# Designing a minibinder against a rhodanese domain

The target is a rhodanese domain-containing protein from Gemmatimonadota, possibly a single domain of it: MKRAGCEVLLDIREKMEPRPVGVPDDIEAAGLEYINIPVGHARGSDATLARIRETVKQLVDKKRKAFFYCSSGNRVGASLIPYLMLDQGFEQEDAVNTAMRCGMRSAELMEWALDYVKRQTAST

The starting design is a 65-residue minibinder: DDDDDYEIGVLIYYDEEEGRLKIVAARFEPEVPLVEVIEEVMANVDRIRRGRLKTENLEFEEIDV

Predicted structure:
């Protein structure tokens, strides 16, 4: 049986980046789940955004707390936009503002996320 | 700016008691072990007032959505 407050670290750094102290070893030793979905510093694929969106959706739907991390928040902020808009109904301005408060500063990453949202909403 | 030596992590979850999505941004020095950051966030998330709280290792705030 899981204890209350079972939590997840969602780490979206690339493999080549400097590792934070004690990741993943101390995270797993503390009973947290570790998930790595690598995101670079430039536009990535739709599949990467889709994976992050689905992961966040599943964790939130199951009432699990997720700690989302990429170092400066730039990639975290941008990669949250699809979940906020498509699954939580945020208007674009609100999703972008939320992302910036999470640390998003890159216009390229923002455009990547918004273009993904546009492609998802253009389906028949 | 990017010159500051700090990192950001984001806690996201659905708060059943308040019936809403919660998003909490935490800023911390990169030397703090990430497991300690997460534990400190979890210990304090319900205490945020006016959108901000400073603890031993963190400055964090709930983002109003």
């Amino acid at each position: 049986m899981k204890r209350a407050g079972c939590e997840v670290l969602l780490d979206i750094r690339e493999k080549m980046e400097p590792r934070p102290v004690g990741v993943p070893d101390d995270i797993e030793a503390a009973g947290l789940e570790y998930i790595n979905i690598p995101v670079g510093h430039a536009r990535g694929s739709d599949a990467t955004l889709a994976r992050i969106r689905e992961t966040v959706k599943q964790l939130v739907d199951k009432k699990r707390k997720a700690f989302f991390y990429c170092s400066s928040g730039n990639r975290v902020g941008a990669s949250l936009i699809p979940y906020l808009m498509l699954d939580q109904g945020f208007e674009q301005e609100d999703a972008v503002n939320t992302a910036m408060r999470c640390g998003m500063r890159s216009a390229e990453l923002m455009e990547w996320a918004l273009d993904y949202v546009k492609r998802q909403t253009a389906s028949t | 700016d990017d010159d500051d030596d700090y990192e950001i992590g984001v806690l996201i979850y659905y708060d059943e008691e308040e019936g809403r999505l919660k998003i909490v941004a935490a800023r911390f020095e990169p030397e703090v072990p990430l497991v300690e950051v997460i534990e400190e966030v979890m210990a304090n998330v319900d205490r945020i007032r006016r959108g901000r709280l400073k603890t031993e290792n963190l400055e964090f705030e709930e983002i109003d959505v």

The binder's first strand pairs with a target strand, making backbone hydrogen bonds from binder I8, V10 and I12 to target S71, F68 and A66, respectively. On one side, the binder's helix covers target L9, V23 and F67. On the other, its second strand and tail reach the target helices bearing Y83 and R101.

All structures and binding outcomes here are computed, and none is measured. Each round mutates the best design so far, called the parent.

## The first strand and the helix

Round 1 makes L11F and F28Y. Binder L11 lies against target K65, and F28, on the second strand, against target Y69. Against the parent, the variant loses on predicted affinity. F11 turns to target C6 and F67, while Y28 keeps its partner. Binder E7 loses its hydrogen bond to target S71, so the added bulk may disturb the strand's seating.

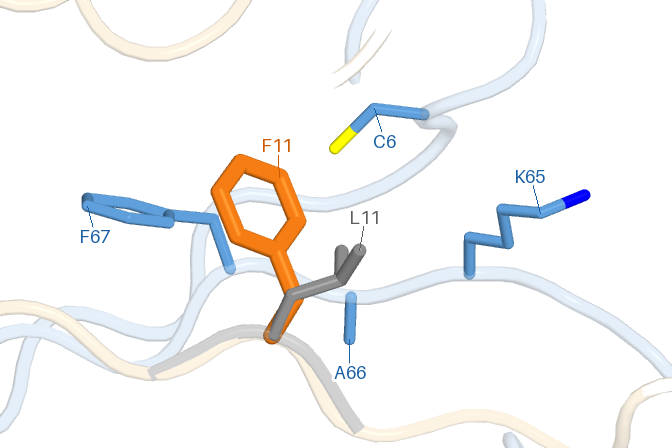
L11F beside target C6, K65, A66 and F67, with the old side chain gray, the new one orange and target residues blue. The close-ups each come from a single predicted structure, whose polar contacts are dashed; the text follows the consensus of the predictions, so the two can differ.

Round 2 combines I8T, Y14F, L34I and I38L. Binder I8 touches target S72 and C102, and Y14 touches target K63. In the helix, L34 meets target L9, V23 and Y69, and I38 meets target L9, L32 and F67. Modelled affinity decreases. T8 adds a hydrogen bond to the target S72 backbone and F14 stays put, but I34 retains only target V23 and L38 only target F67. Even isomers, branched differently, seem to fit this greasy patch less well.

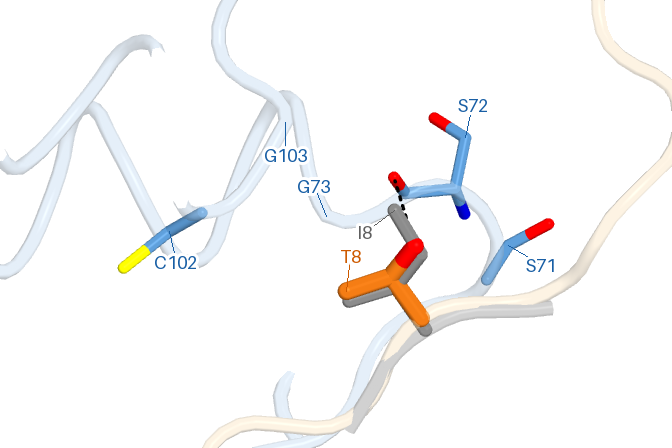
I8T with target S71, S72, G73, C102 and G103.

Round 3 pairs E31R, at a loop position without steady contact, with L34Y, over target L9, V23 and Y69. This binder should bind less avidly than the parent, the model predicts. R31 only grazes target V21. Y34 adds target P20 and F67 and a backbone hydrogen bond to target V21, while binder I38 leaves target L9. The large ring may gain contacts at its neighbors' expense.

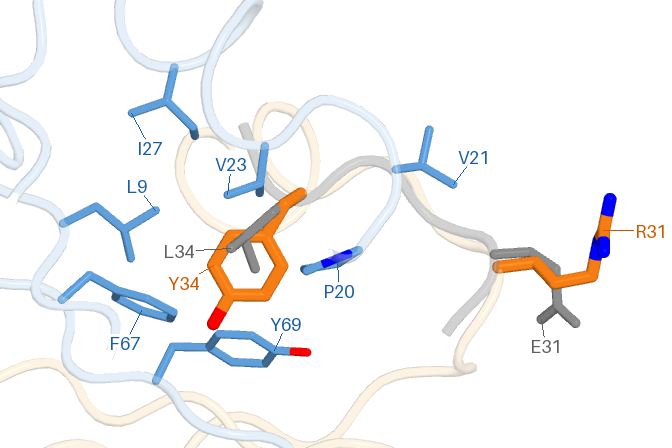
L34Y and E31R with target L9, P20, V21, V23, I27, F67 and Y69.

Round 4 introduces I8D and I38V, replacing the isoleucines near target S72 and C102 and over target L9, L32 and F67. The model expects diminished binding. D8 loses target C102 and the backbone bond to target S71, and V38 trades target L9 and L32 for C6. A carboxylate is costly to shield from water and valine fills less space, so either could contribute.

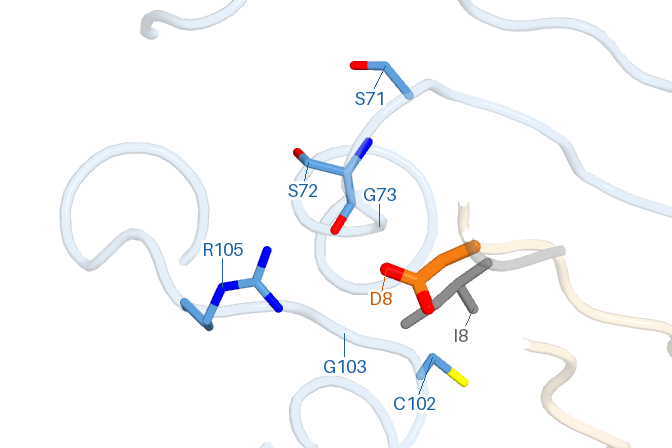
I8D with target S71, S72, G73, C102, G103 and R105.

## The ends of the strands

Round 5 makes E7I and Y13I. Binder E7 hydrogen-bonds to target Y69 and S71, and Y13 rests on target K65. The variant loses to the parent on computed affinity. Both isoleucines keep those neighbors, but the hydrogen bonds disappear and binder L34 leaves target Y69. A branched hydrocarbon may suit these polar surroundings poorly.

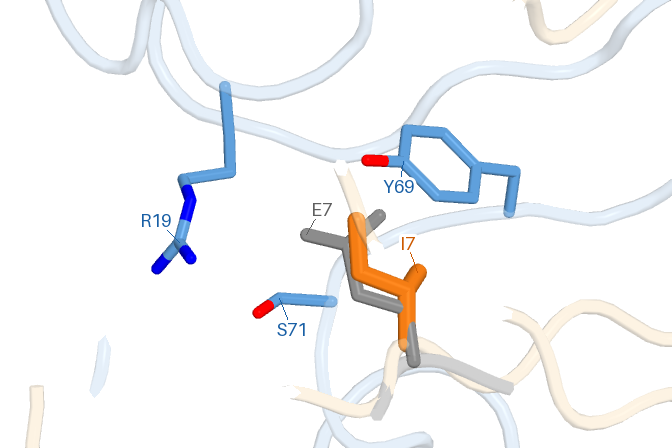
E7I with target R19, Y69 and S71.

Round 6 combines D5N, E7R, Y14F and I23L. Binder D5 has no steady partner, E7 bonds to target Y69 and S71, Y14 touches target K63, and I23 grazes target L84, T98 and C102. Predicted affinity increases, and all four mutations pass into the new parent.

R7 lies along target Y69 and S71 without the former hydrogen bonds, so those are evidently dispensable. N5 remains free, F14 keeps target K63, and L23 brushes target L80 instead of L84. Binder L34 gains target P20 and a backbone bond to target V21. Removing acidic residues may help near a site rich in acidic binder neighbors, but no single mutation can take the credit.

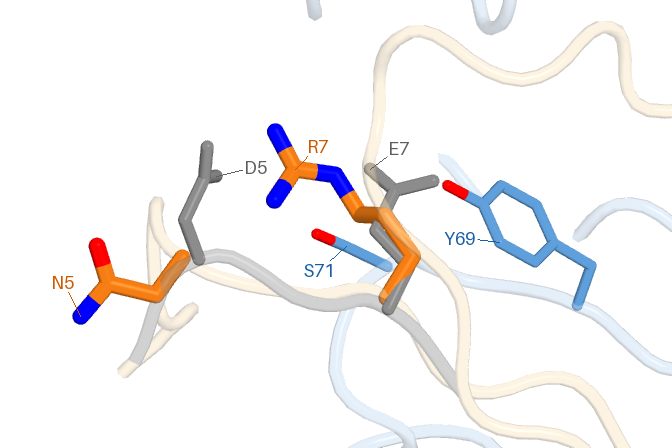
E7R and D5N with target Y69 and S71.

Round 7 makes L11E, V32F, E62K and I63L. Binder L11 now lightly touches target C6 and K65 through F67, V32 grazes target V21, E62 grazes target R101, and I63 rests on target R101 and C102. The binder is predicted to bind far less avidly than the parent. F32 has no steady partner and L63 loses target C102. E11 puts a charge beside the target F67 ring, and K62 puts a like charge near target R101, both plausible penalties.

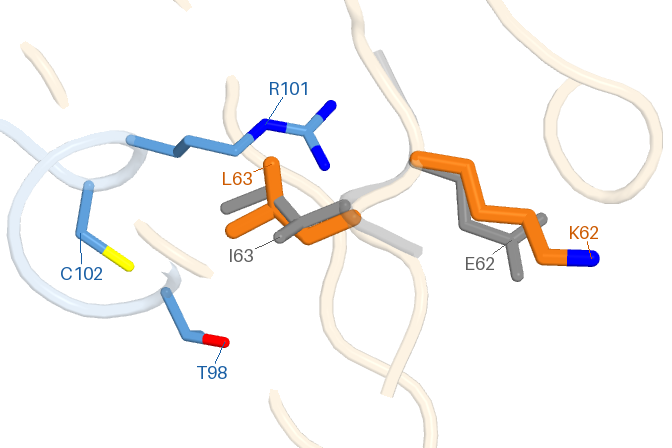
I63L and E62K with target T98, R101 and C102.

Round 8 combines I8V, L23I, F28R and P33D. Binder I8 sits on target S72 and G73, L23 brushes target L80, T98 and C102, F28 lies on target Y69, and P33 on target V21. Expected binding is greatly diminished. The pose shifts: V8 bonds to the backbone of target C70 instead of S71, R28 takes up target S71, and binder R7 leaves its partners. I23 changes little, and D33 only skims target P20. Replacing two nonpolar rings with charges may unseat this end.

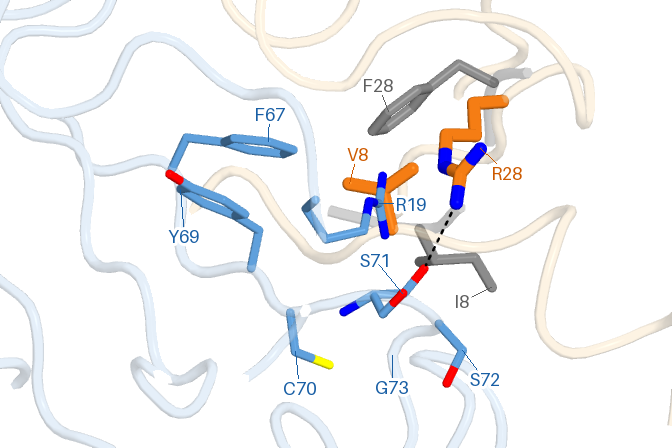
I8V and F28R with target R19, F67, Y69, C70, S71, S72 and G73.

## The rim and the termini

Round 9 pairs Y13F, on target K65, with E39D, at a helix position lacking steady contact. The variant roughly ties the parent on predicted affinity and is not kept. F13 still rests on the lysine, suggesting that the hydroxyl is unnecessary. D39 forms a salt bridge with target R3, perhaps too exposed to water to add much.

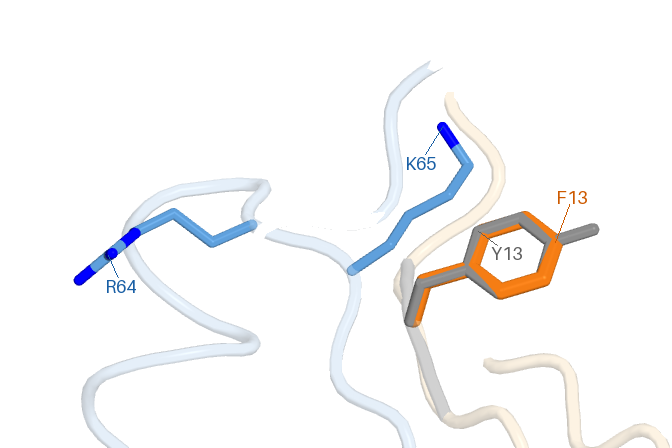
Y13F with target R64 and K65.

Round 10 makes D1G at the N terminus and F60L in the fourth strand, where neither old residue steadily touches the target. Computed affinity increases, and this variant becomes the parent. Neither new residue makes steady contact, although binder V37 now reaches target F67. The contacts leave the gain largely unexplained, and an effect on the binder's fold or charge is possible.

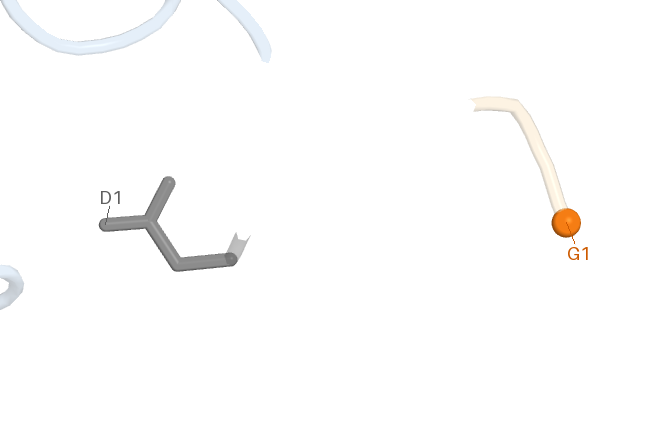
D1G, with the old binder laid onto the new pose and no target residue near enough to draw.

Round 11 introduces V32I and D64E, at loop positions that graze target V21 and R101, respectively. The model suggests binding about as avid as the parent's, and the parent stays. I32 has no steady contact, and E64 brushes target T98 and R101. Such conservative changes at the margin probably alter little.

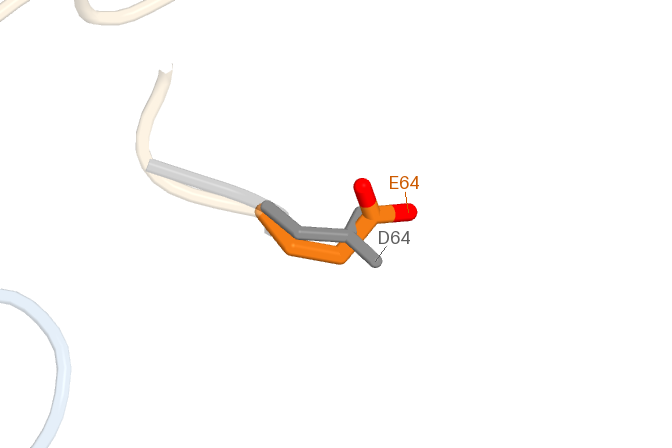
D64E, with no target residue near enough to draw.

Round 12 makes D2E and I8V. Binder D2 touches target R105, and I8 touches target S72 while bonding to target S71. Expected binding is essentially unaltered, so neither is kept. E2 leaves the arginine, while V8 preserves the backbone bond and touches target S72 and G73. Valine is therefore tolerated here, which points toward the other mutations in round 8.

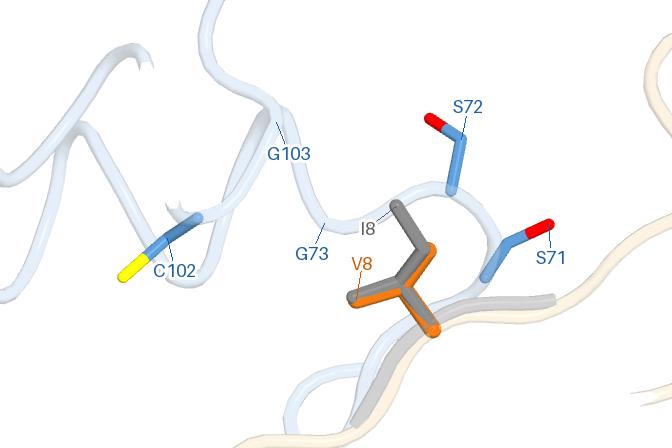
I8V with target S71, S72, G73, C102 and G103.

## Along the paired strand

Round 13 combines V10Y and L11I. Binder V10 sits against target V76 and C102, and L11 lightly touches target C6 and K65 through F67. The variant loses heavily to the parent on predicted affinity. Y10 adds target G73 and a hydrogen bond to the target C102 backbone, and I11 presses on target K65 and F67. Binder I12 loses its packing on target V60 and A66, so the new shapes may displace the strand.

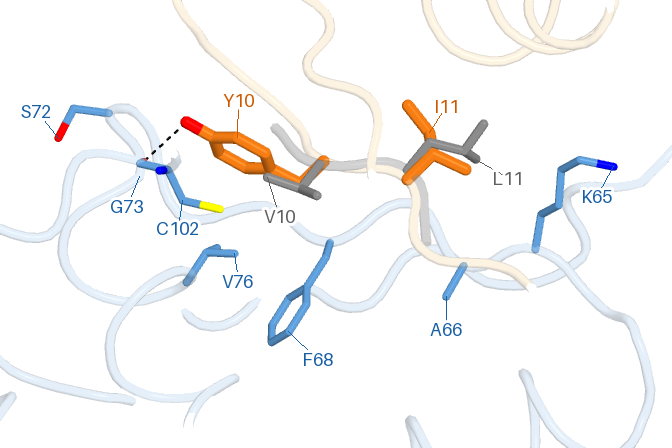
V10Y and L11I with target K65, A66, F68, S72, G73, V76 and C102.

Round 14 makes V45L in the helix and L53V in the third strand, both without steady target contact. Modelled affinity about matches that of the parent, which is retained. L45 reaches target K65 and V53 remains away from the target. The added contact is probably too peripheral to matter.

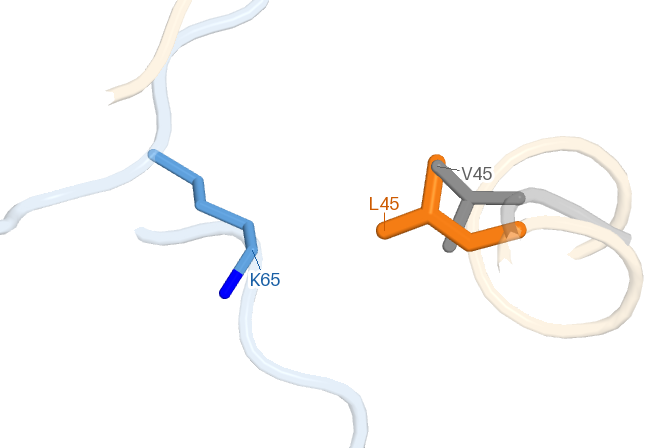
V45L with target K65.

Round 15 pairs L11V, beside target K65 and F67, with E16W, at a loop position touching target K63. The binder is expected to bind less avidly than the parent. V11 presses on target K65 and F67, W16 finds no steady partner, and binder I12 again loses its packing on target V60 and A66. Either the reshaped strand or the loss of an acid beside a lysine could be responsible.

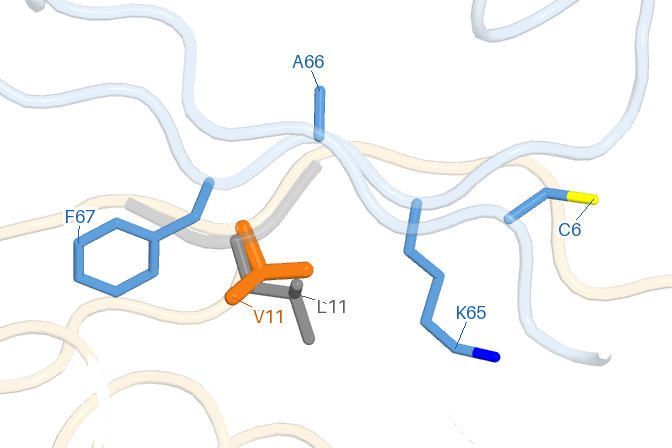
L11V with target C6, K65, A66 and F67.

Round 16 makes E16D and E61Q. Binder E16 touches target K63, and E61 forms a salt bridge with target R101. The model expects roughly unaltered binding, and the parent stands. D16 gains a salt bridge to target K63, while Q61 loses steady contact. The changes may cancel, or both bridges may be weak.

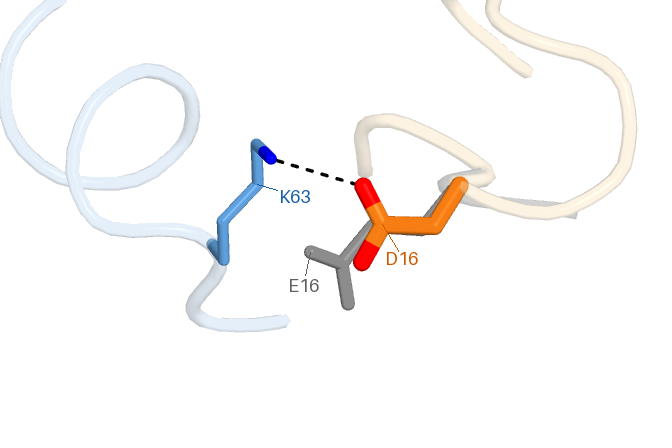
E16D with target K63.

Round 17 introduces I8L, next to target S71 and S72, and L11K, next to target K65 and F67. Against the parent, the variant loses by a wide margin on computed affinity. L8 keeps the backbone bond and adds target C102. K11 touches target K65, a like charge, and binder M42 leaves that lysine. Since every variant replacing L11 has fared worse, position 11 is the likelier cause, though it is never mutated alone.

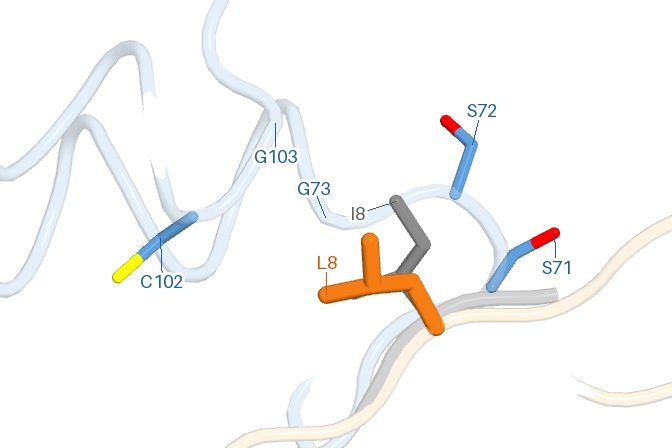
I8L with target S71, S72, G73, C102 and G103.

Round 18 makes Y13E and E62Y. Binder Y13 rests on target K65, and E62 grazes target R101. Predicted affinity is about level with the parent's, so neither is kept. E13 adds a salt bridge to target K65, and the Y62 backbone hydrogen-bonds to target R101. Water may compete with these bonds, or binder I12's lost packing on target V60 and A66 may offset them.

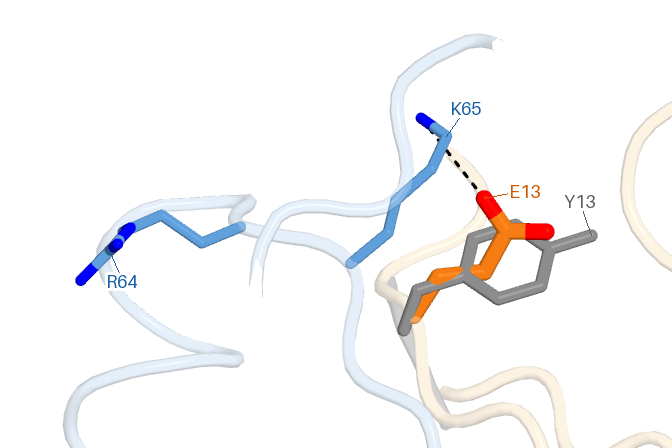
Y13E with target R64 and K65.

## What the target wants

The best design comes from round 10 and carries D1G, D5N, E7R, Y14F, I23L and F60L. It has a confidently modelled interface and is predicted to bind far better than the starting design: GDDDNYRIGVLIYFDEEEGRLKLVAARFEPEVPLVEVIEEVMANVDRIRRGRLKTENLELEEIDV

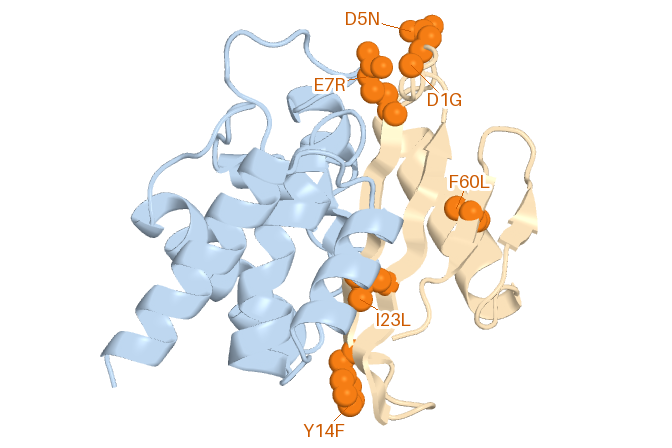
The final complex, with the target pale blue, the binder pale orange and side chains that differ from the start as orange spheres.

The predictions favor an intact strand pairing between binder positions 8, 10 and 12 and target S71, F68 and A66. They favor compact nonpolar side chains there: isoleucine or valine at 8, valine at 10 and isoleucine at 12, although 12 is never varied. Leucine is preferred at 11, where variants with charged, aromatic or beta-branched replacements all fare worse.

On the neighboring hydrophobic face, the favored binder keeps F28 on target Y69, P33 on target V21, L34 over target L9 and V23, and I38 on target L32 and F67. Binder R7 belongs to the best combination, beside target Y69 and S71. The rim is more permissive: position 13 accepts tyrosine, phenylalanine or glutamate, and 16 accepts either acid.

Because mutations come in groups, these preferences remain inferences. The predictions argue against adding charge or bulk at the center of the paired strand, reshaping the helix's hydrophobic face, or counting on extra salt bridges at the rim to strengthen binding.